Substitutions in a minibinder against an AbrB-family domain

The target was a looped-hinge helix DNA binding domain of the AbrB family, from Thermoprotei: MSSNRITGIVKVDSKGRITIPQTMRENLGIEPGMLVALLADGDKKEIVINPILSENAKVLELNVDMIDKPGSLAKVIDKLAEYKIDIISNRCTSITRREEGECTFIIDTSQSSIDVDKLKSVLESIDVVTQVRIKQFEVPTY

The starting design was a 74-residue minibinder: MRIIDFDNLKKVERERILTKVFVTLYDFDGNEFEMPEATAKSTAGFFDFIRSLKGKILSFEEAEKKIKEFLKSQ

Predicted complex (target, then binder):
């Protein structure tokens, strides 16, 4: 089994961009249009780039508001798993004295047969869920 | 020494990207407790875990350890 260790030196341009070297892209299966996760650690002074999506990923932003009772978040996550929806990331906030919870999920629906309207309806049927919004994931403008 | 009163929490924020988890606790006194990066396979029970700490007053180090151990067990 060959080593997957590949090194390179690249220059950051005036717009803060770098090019992932072609040999690294080929080794990691990174194609144009794919998403990667970036995790920067200021203490280690490093950025980890993880190619977390397939070339056929169907990425959506899902915003869920809920009554934050015991088990609320798990009900939402379990429903997504039931429909084979992969959760790429999620950011959740609990407002402790108001029993309010909100989550933003970045999801990949490529392995699911459910359409967006059905997914919204299914999630809204969960007793603790108060609002669901689904939109196309939009890459931030730099 | 920083301490966290779990009855005085205003907001709990949790972000998960892949297996990396980032937690910030906010209290009503305006303190912001940013936990070190942790790893977990699931964070579905995290808010329930934080609720289980109600009534406790922990040092930041004790709270960090409990949160990290919980997340690692998931």
């Amino acid at each position: 089994m060959s080593s997957n260790r590949i090194t390179g030196i690249v220059k950051v341009d005036s717009k803060g961009r770098i090019t992932i070297p072609q040999t690294m892209r080929e080794n990691l299966g990174i194609e144009p249009g794919m998403l990667v996760a970036l995790l920067a650690d200021g203490d280690k002074k490093e950025i980890v780039i993880n190619p977390i999506l397939s070339e056929n990923a169907k990425v959506l932003e899902l915003n869920v508001d809920m009554i934050d009772k015991p088990g609320s978040l798990a009900k939402v996550i379990d429903k997504l798993a039931e429909y084979k929806i992969d959760i790429i990331s999620n950011r959740c906030t609990s407002i402790t004295r108001r029993e309010e919870g909100e989550c933003t999920f970045i999801i990949d629906t490529s392995q699911s047969s459910i359409d967006v309207d059905k997914l919204k309806s299914v999630l809204e049927s969960i007793d603790v869920v108060t609002q669901v919004r689904i939109k196309q994931f939009e890459v931030p403008t730099y | 020494m920083r301490i966290i009163d779990f009855d005085n929490l205003k907001k709990v924020e949790r972000e998960r990207i892949l297996t990396k988890v980032f937690v910030t606790l906010y209290d009503f006194d305006g303190n912001e407790f940013e936990m070190p990066e942790a790893t977990a396979k699931s964070t579905a029970g995290f808010f329930d875990f934080i609720r289980s700490l109600k009534g406790k007053i922990l040092s930041f180090e004790e709270a960090e350890k409990k949160i990290k151990e919980f997340l690692k067990s998931q």

The site centered on the target strand running from I87 to I95. The binder's second strand paired with it through backbone hydrogen bonds, which extended to target T96. On one side, the binder's first helix and the loop before it met the target's D68 to G71 loop and the helical residues L73 and A74. On the other, binder side chains reached target L39 and I52.

All structures and changes in binding described here were predicted, and none was measured. Each trial was compared with the parent sequence, meaning the best design up to that point. Substitutions always refer to the binder.

Trial 1 was D48W, in the binder's first helix. D48 lay against target P70 and hydrogen-bonded to the backbone of target G71. The variant was a much poorer predicted binder and was dropped. It had no reliable placement on the target, so its contacts could not be read. Tryptophan cannot accept a backbone NH bond as a carboxylate can, and its bulk may also have suited this loop badly.

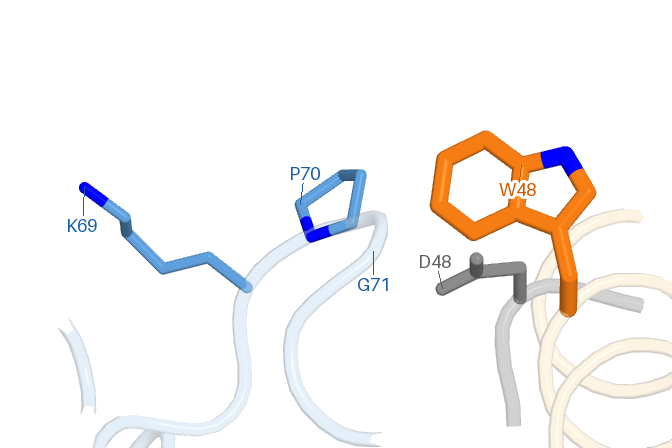
D48W overlaid on the parent pose near target K69, P70 and G71, with the old side chain in gray, the new one in orange and target residues in blue. Throughout, dashed lines are the polar contacts of just the one model drawn; the discussion ignores those that don't recur across predictions.

Trial 2 was K11Y, in the pairing strand, where the lysine rested on target T93 and I95. It underperformed in silico and was not kept. Tyrosine touched the same residues, while farther away binder R51 lost its hydrogen bond to the backbone of target K69. The ring seemed to add nothing over the lysine's flexible chain, but the local contacts did not explain the decline.

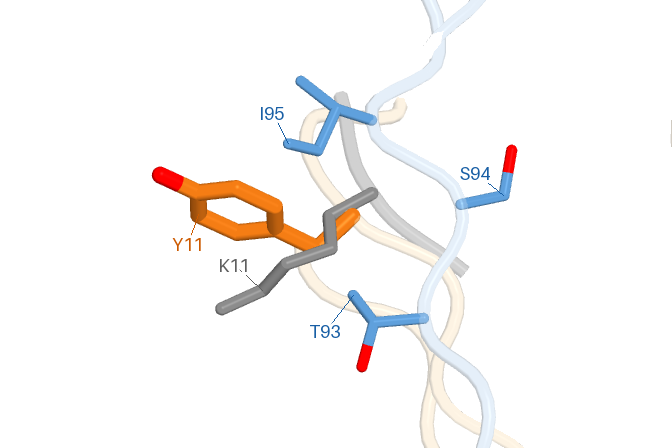
K11Y beside target T93, S94 and I95.

Trial 3 was L9Y+L18V, in the loops at either end of the pairing strand. The backbone of L9 hydrogen-bonded to target T96, while L18 touched target I52 and made a backbone bond with target I88. The pair was strongly disfavored by the calculation and set aside. No dependable complex emerged. The shorter, branched valine may have given up nonpolar contact, or the tyrosine may have disturbed its loop, but the two effects could not be separated.

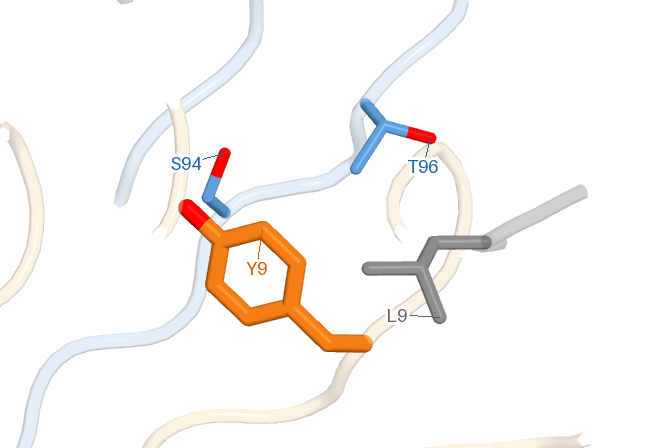
L9Y overlaid on the parent pose, with target S94 and T96.

Trial 4 was E15D, midway along the pairing strand, where the glutamate lay against target R91. It came out far behind in the prediction, and E15 stayed. The variant's binding mode was uncertain. Aspartate keeps the charge but is a methylene shorter and less inclined to form strands, so poorer reach or a less regular strand could have been responsible.

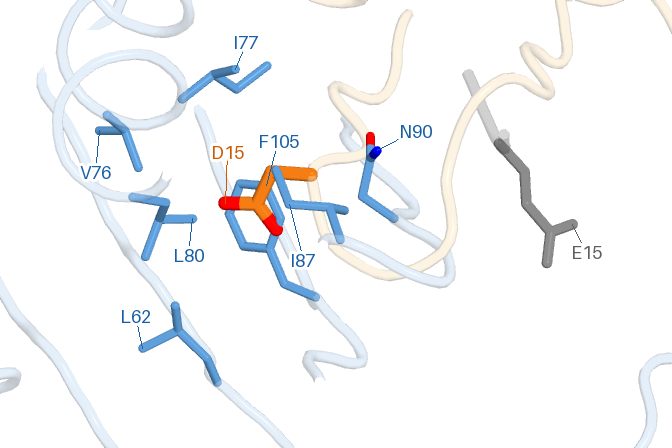
E15D overlaid on the parent pose, with target L62, V76, I77, L80, I87, N90 and F105.

Trial 5 was L18F+D48L. L18 had its contacts with target I52 and I88, and D48 had those with target P70 and G71. The combination was computed to be unfavorable and was not adopted. F18 settled against target A37 and N50 and kept the backbone bond to I88. L48 still touched P70 but could not hydrogen-bond to G71. Binder R51 also lost its bond to the target K69 backbone, and binder E37 gained a salt bridge with target K44. The polar losses along the target loop were a plausible cause, although this trial alone could not assign the cost to either substitution.

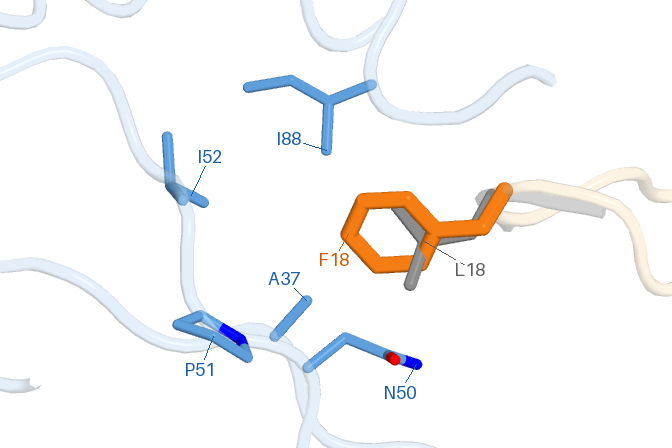
L18F with target A37, N50, P51, I52 and I88.

Trial 6 was K11Q+E15A. Both positions lay on one face of the pairing strand, K11 over target T93 and I95, and E15 against target R91. The variant underperformed by a wide margin in silico and was discarded. It could not be placed on the target with confidence. Alanine, like aspartate, shortened position 15, which fitted a need for a long side chain beside R91, though K11Q may have contributed.

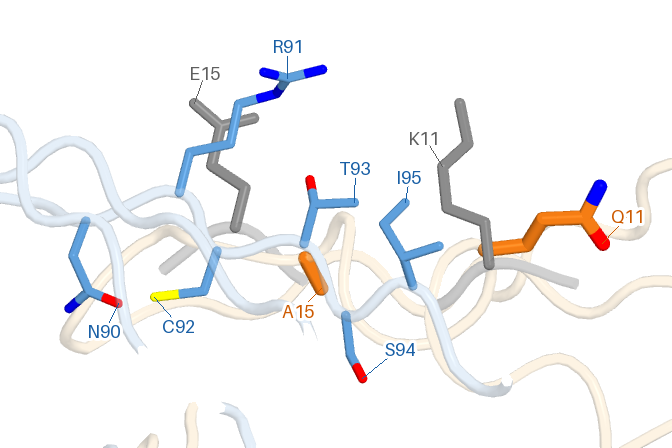
K11Q and E15A overlaid on the parent pose, along target N90 to I95.

Trial 7 was K10N+A44D. K10 bonded to target T96 through its backbone, and A44, in the loop before the first helix, sat against target A74. This was a far poorer predicted binder, and the parent sequence stood. No trustworthy pose was obtained. Aspartate would have put a charge against a small nonpolar residue, with the acidic target D78 nearby, and asparagine is a weak strand former. Either could have mattered.

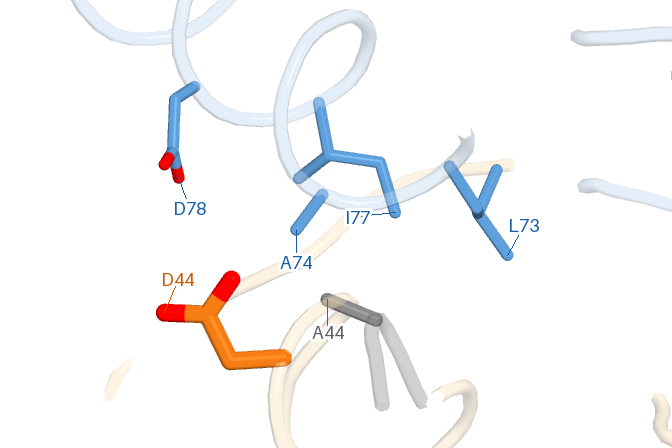
A44D overlaid on the parent pose, near target L73, A74, I77 and D78.

Trial 8 was L18F alone, replacing the leucine that touched target I52 and backbone-bonded to target I88. It was favored by the calculation and became the parent sequence. The phenylalanine lay against target A37 and N50, although the I88 bond was not seen in this model. A broad, flat ring probably covered this patch better than leucine could. The result also pointed to D48L as the liability in trial 5.

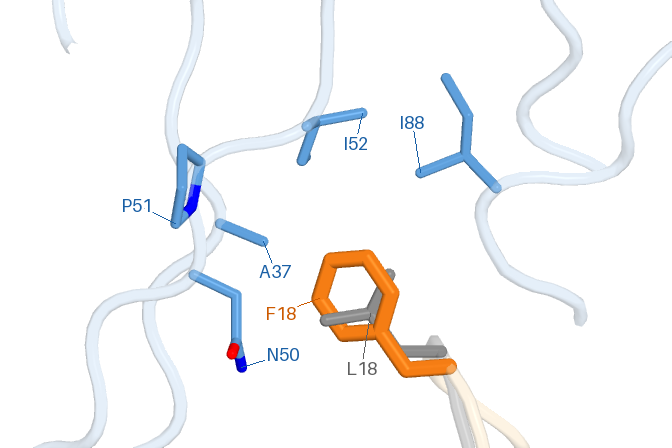
L18F among target A37, N50, P51, I52 and I88.

Trial 9 was D48M, on the parent sequence carrying F18. The aspartate still met target P70 and the backbone of target G71. The substitution was computed to be highly unfavorable and was rejected. Methionine kept the P70 contact and lost the hydrogen bond, as leucine had. Since even a flexible side chain fared badly, the missing polar group looked a likelier explanation than bulk alone.

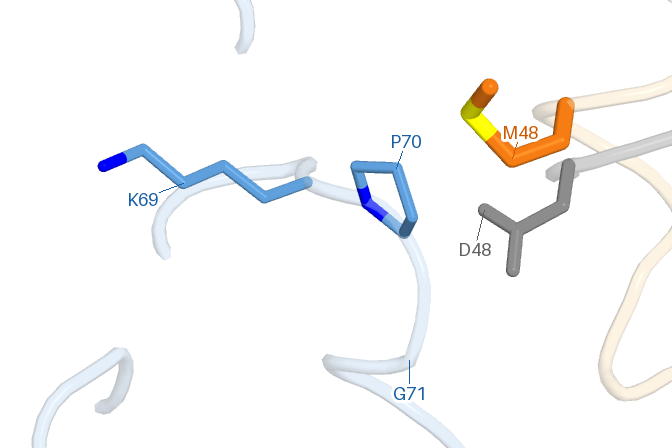
D48M next to target K69, P70 and G71.

Trial 10 was R51Q, about a helical turn beyond D48. In the parent sequence, R51 lay against target D68, formed a salt bridge with it, and hydrogen-bonded to the backbones of target D68 and K69. The variant came out behind in the prediction, so R51 was retained. Glutamine made no lasting contact with the target, presumably because it lacked the reach and the charge. Binder I17 gained a contact with target A37, and F18 regained its bond to target I88, but these evidently did not compensate.

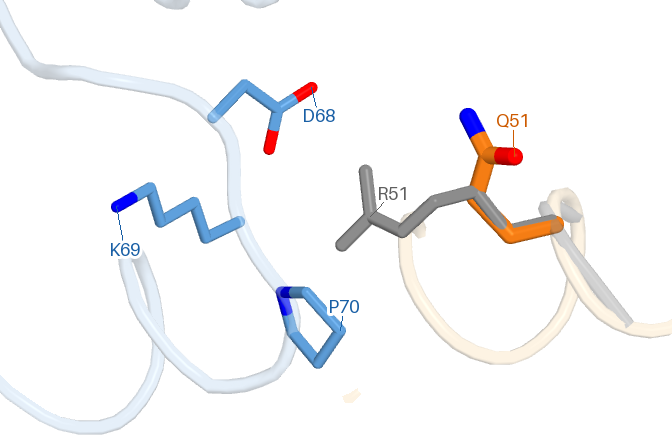
R51Q near target D68, K69 and P70.

Trial 11 was L9H+R51F. It changed the residue whose backbone bonded to target T96, together with the arginine that engaged target D68 and K69. The calculation heavily disfavored the pair, and neither was kept. The predicted arrangement was too uncertain to interpret. Phenylalanine can supply neither a salt bridge nor side-chain hydrogen bonds, in keeping with the glutamine result, but the share due to L9H remained unknown.

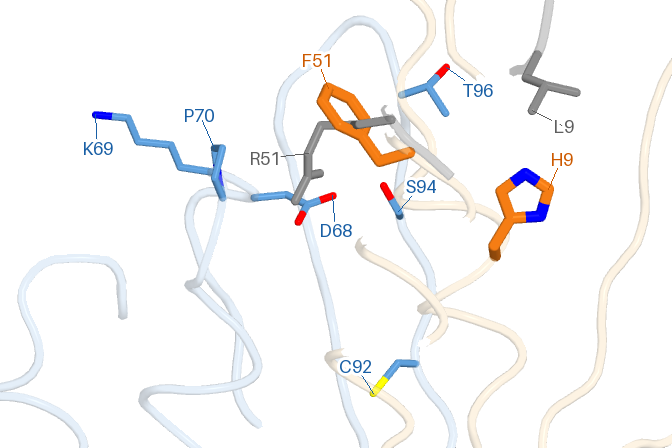
R51F and L9H overlaid on the parent pose, with target D68, K69, P70, C92, S94 and T96.

Trial 12 was V12E, in the pairing strand, where the valine was backbone-bonded to target S94. The variant fell far behind in the prediction and was dropped. It found no convincing position on the target. Glutamate could in principle make the same backbone bond, so the cause may have been the loss of valine's strong strand preference, or a new negative charge in the vicinity of target D68 and E99.

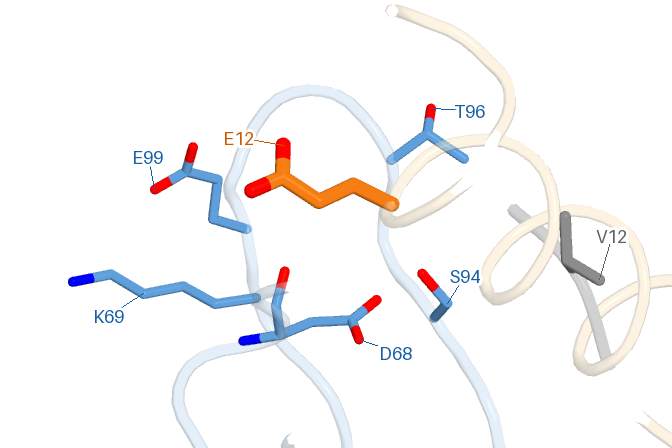
V12E overlaid on the parent pose, with target D68, K69, S94, T96 and E99.

Trial 13 was D48W, this time with F18 present, again replacing the contacts with target P70 and G71. It underperformed badly in silico, and D48 remained. Here a pose could be read, with tryptophan resting on P70 and no bond to G71. Binder R51 lost its bond to the target D68 backbone, and contacts shifted along the strand, K11 leaving target I95 and E13 moving from target T93 to R91. Tryptophan, leucine and methionine had all touched P70, yet none appeared to make up for the aspartate's hydrogen bond.

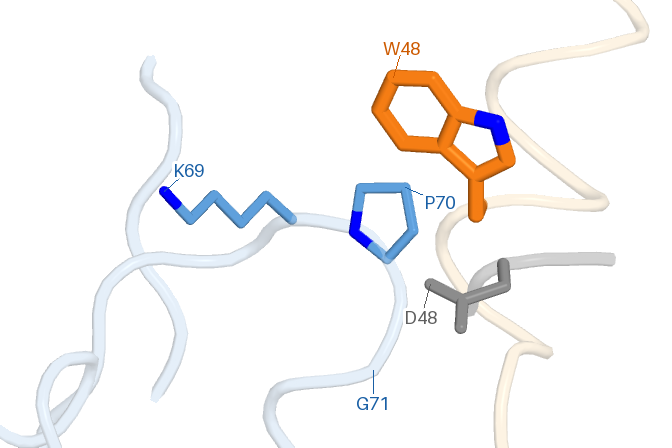
D48W beside target K69, P70 and G71.

Trial 14 was G45Y, in the loop leading into the first helix. The glycine had no consistent contact with the target. The variant was a better predicted binder and took over as the parent sequence. Tyrosine lay against target A74, and the backbone bond between binder F18 and target I88 reappeared. The ring probably covered helix surface that glycine had left open, and it may also have made the loop less flexible.

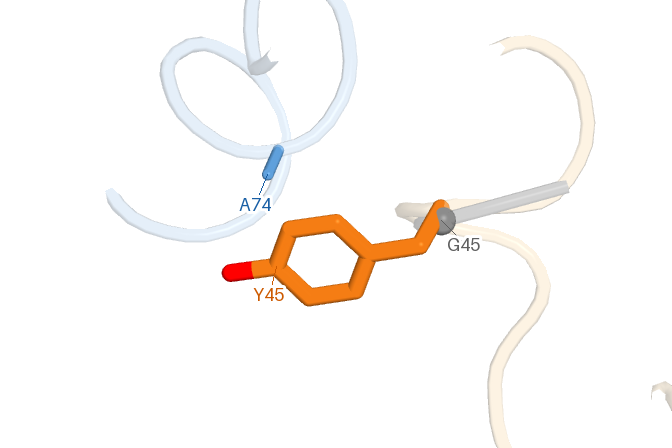
G45Y with target A74.

Trial 15 was K20Y, in the binder's third strand, where the lysine touched target L39. The prediction was essentially unchanged, and the parent sequence with F18 and Y45 was retained. Tyrosine also touched L39, while the bond from binder F18 to target I88 dropped out. The lysine's methylenes and the aromatic ring apparently served this nonpolar contact about equally well.

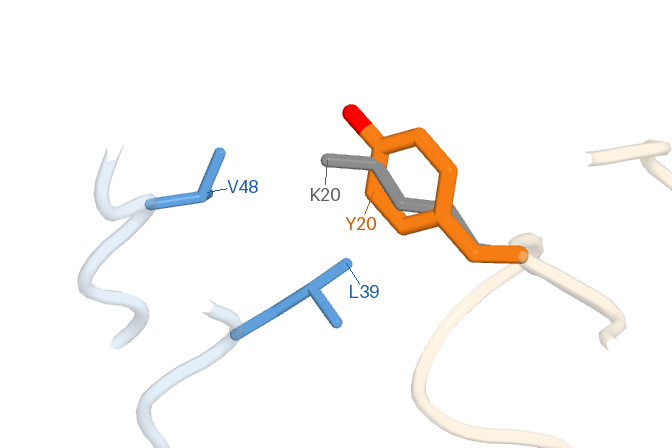
K20Y near target L39 and V48.

Trial 16 was I17E, at the end of the pairing strand. In the parent sequence, I17 sat against target A37 and S89. The substitution was computed to be very unfavorable and was not carried forward. Glutamate touched target V48 instead. Binder F18 lost both target A37 and its bond to I88, picking up target P51, and binder K20 came away from target L39. A charge on this largely nonpolar surface seemed to have dislodged the neighboring residues as well.

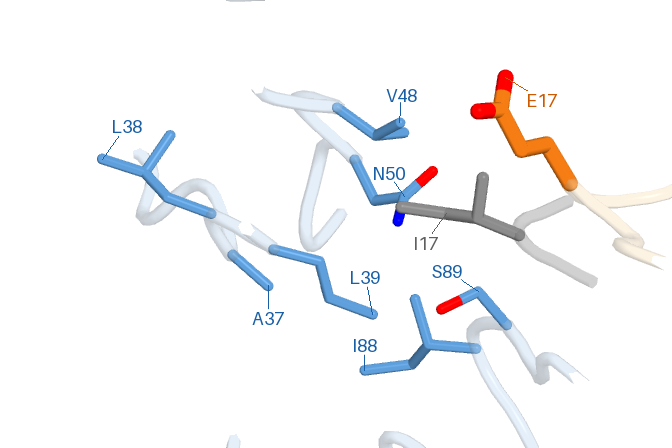
I17E with target A37, L38, L39, V48, N50, I88 and S89.

Trial 17 was R14E+F47Y. R14, in the pairing strand, hydrogen-bonded to target N90 and met target C92 through both packing and a backbone bond. F47, in the first helix, lay on target C92, T93 and S94. The pair outperformed the parent sequence in silico and was adopted. E14 preserved the arginine's contacts despite the reversed charge. Y47 touched target L73, C92 and S94 and added a hydrogen bond to the C92 backbone. Binder R16 gained hydrogen bonds to target N90 and the I87 backbone, and binder T43 also bonded to N90. The tyrosine hydroxyl and the richer network around N90 were both plausible sources of the gain, but neither substitution was tested alone.

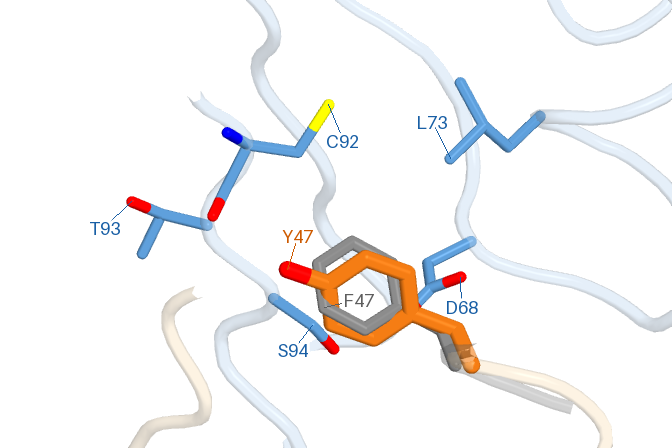
F47Y with target D68, L73, C92, T93 and S94.

The best design overall carried R14E+L18F+G45Y+F47Y. It was a far better predicted binder than the starting design, with a confidently modelled interface.

Its sequence was: MRIIDFDNLKKVEEERIFTKVFVTLYDFDGNEFEMPEATAKSTAYFYDFIRSLKGKILSFEEAEKKIKEFLKSQ

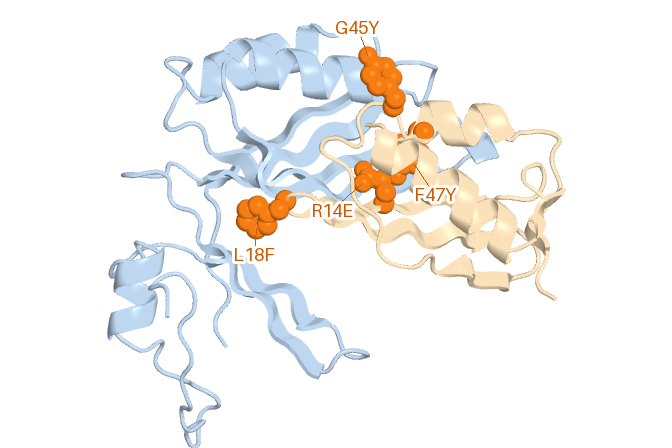
The whole final complex, with the target in pale blue, the binder in pale orange and the side chains that differ from the start as orange spheres.

The predictions favored a binder that kept its strand paired with the target from I88 to T96. Along that strand they preferred valine at binder position 12, lysine over tyrosine at 11, and a full-length glutamate at 15, which formed a salt bridge with target R91 in the final model. At the strand's end they favored nonpolar side chains, with isoleucine at 17 and phenylalanine at 18 against target A37 and N50. Position 20 accepted either lysine or tyrosine against target L39.

Toward the target helix, the predictions favored tyrosine at binder position 45 against A74. Tyrosine at 47, bonded to the target C92 backbone, was favored together with glutamate at 14. The target's D68 to G71 loop called for polar partners, namely aspartate at 48 for the G71 backbone and arginine at 51 for D68 and K69. The changes to avoid, by these calculations, were hydrophobic replacements at 48, loss of the arginine at 51, shortening at 15, and acidic residues at 12 or 17. Substitutions at 9, 10 and 44 were disfavored only as parts of pairs, so their individual preferences remained open.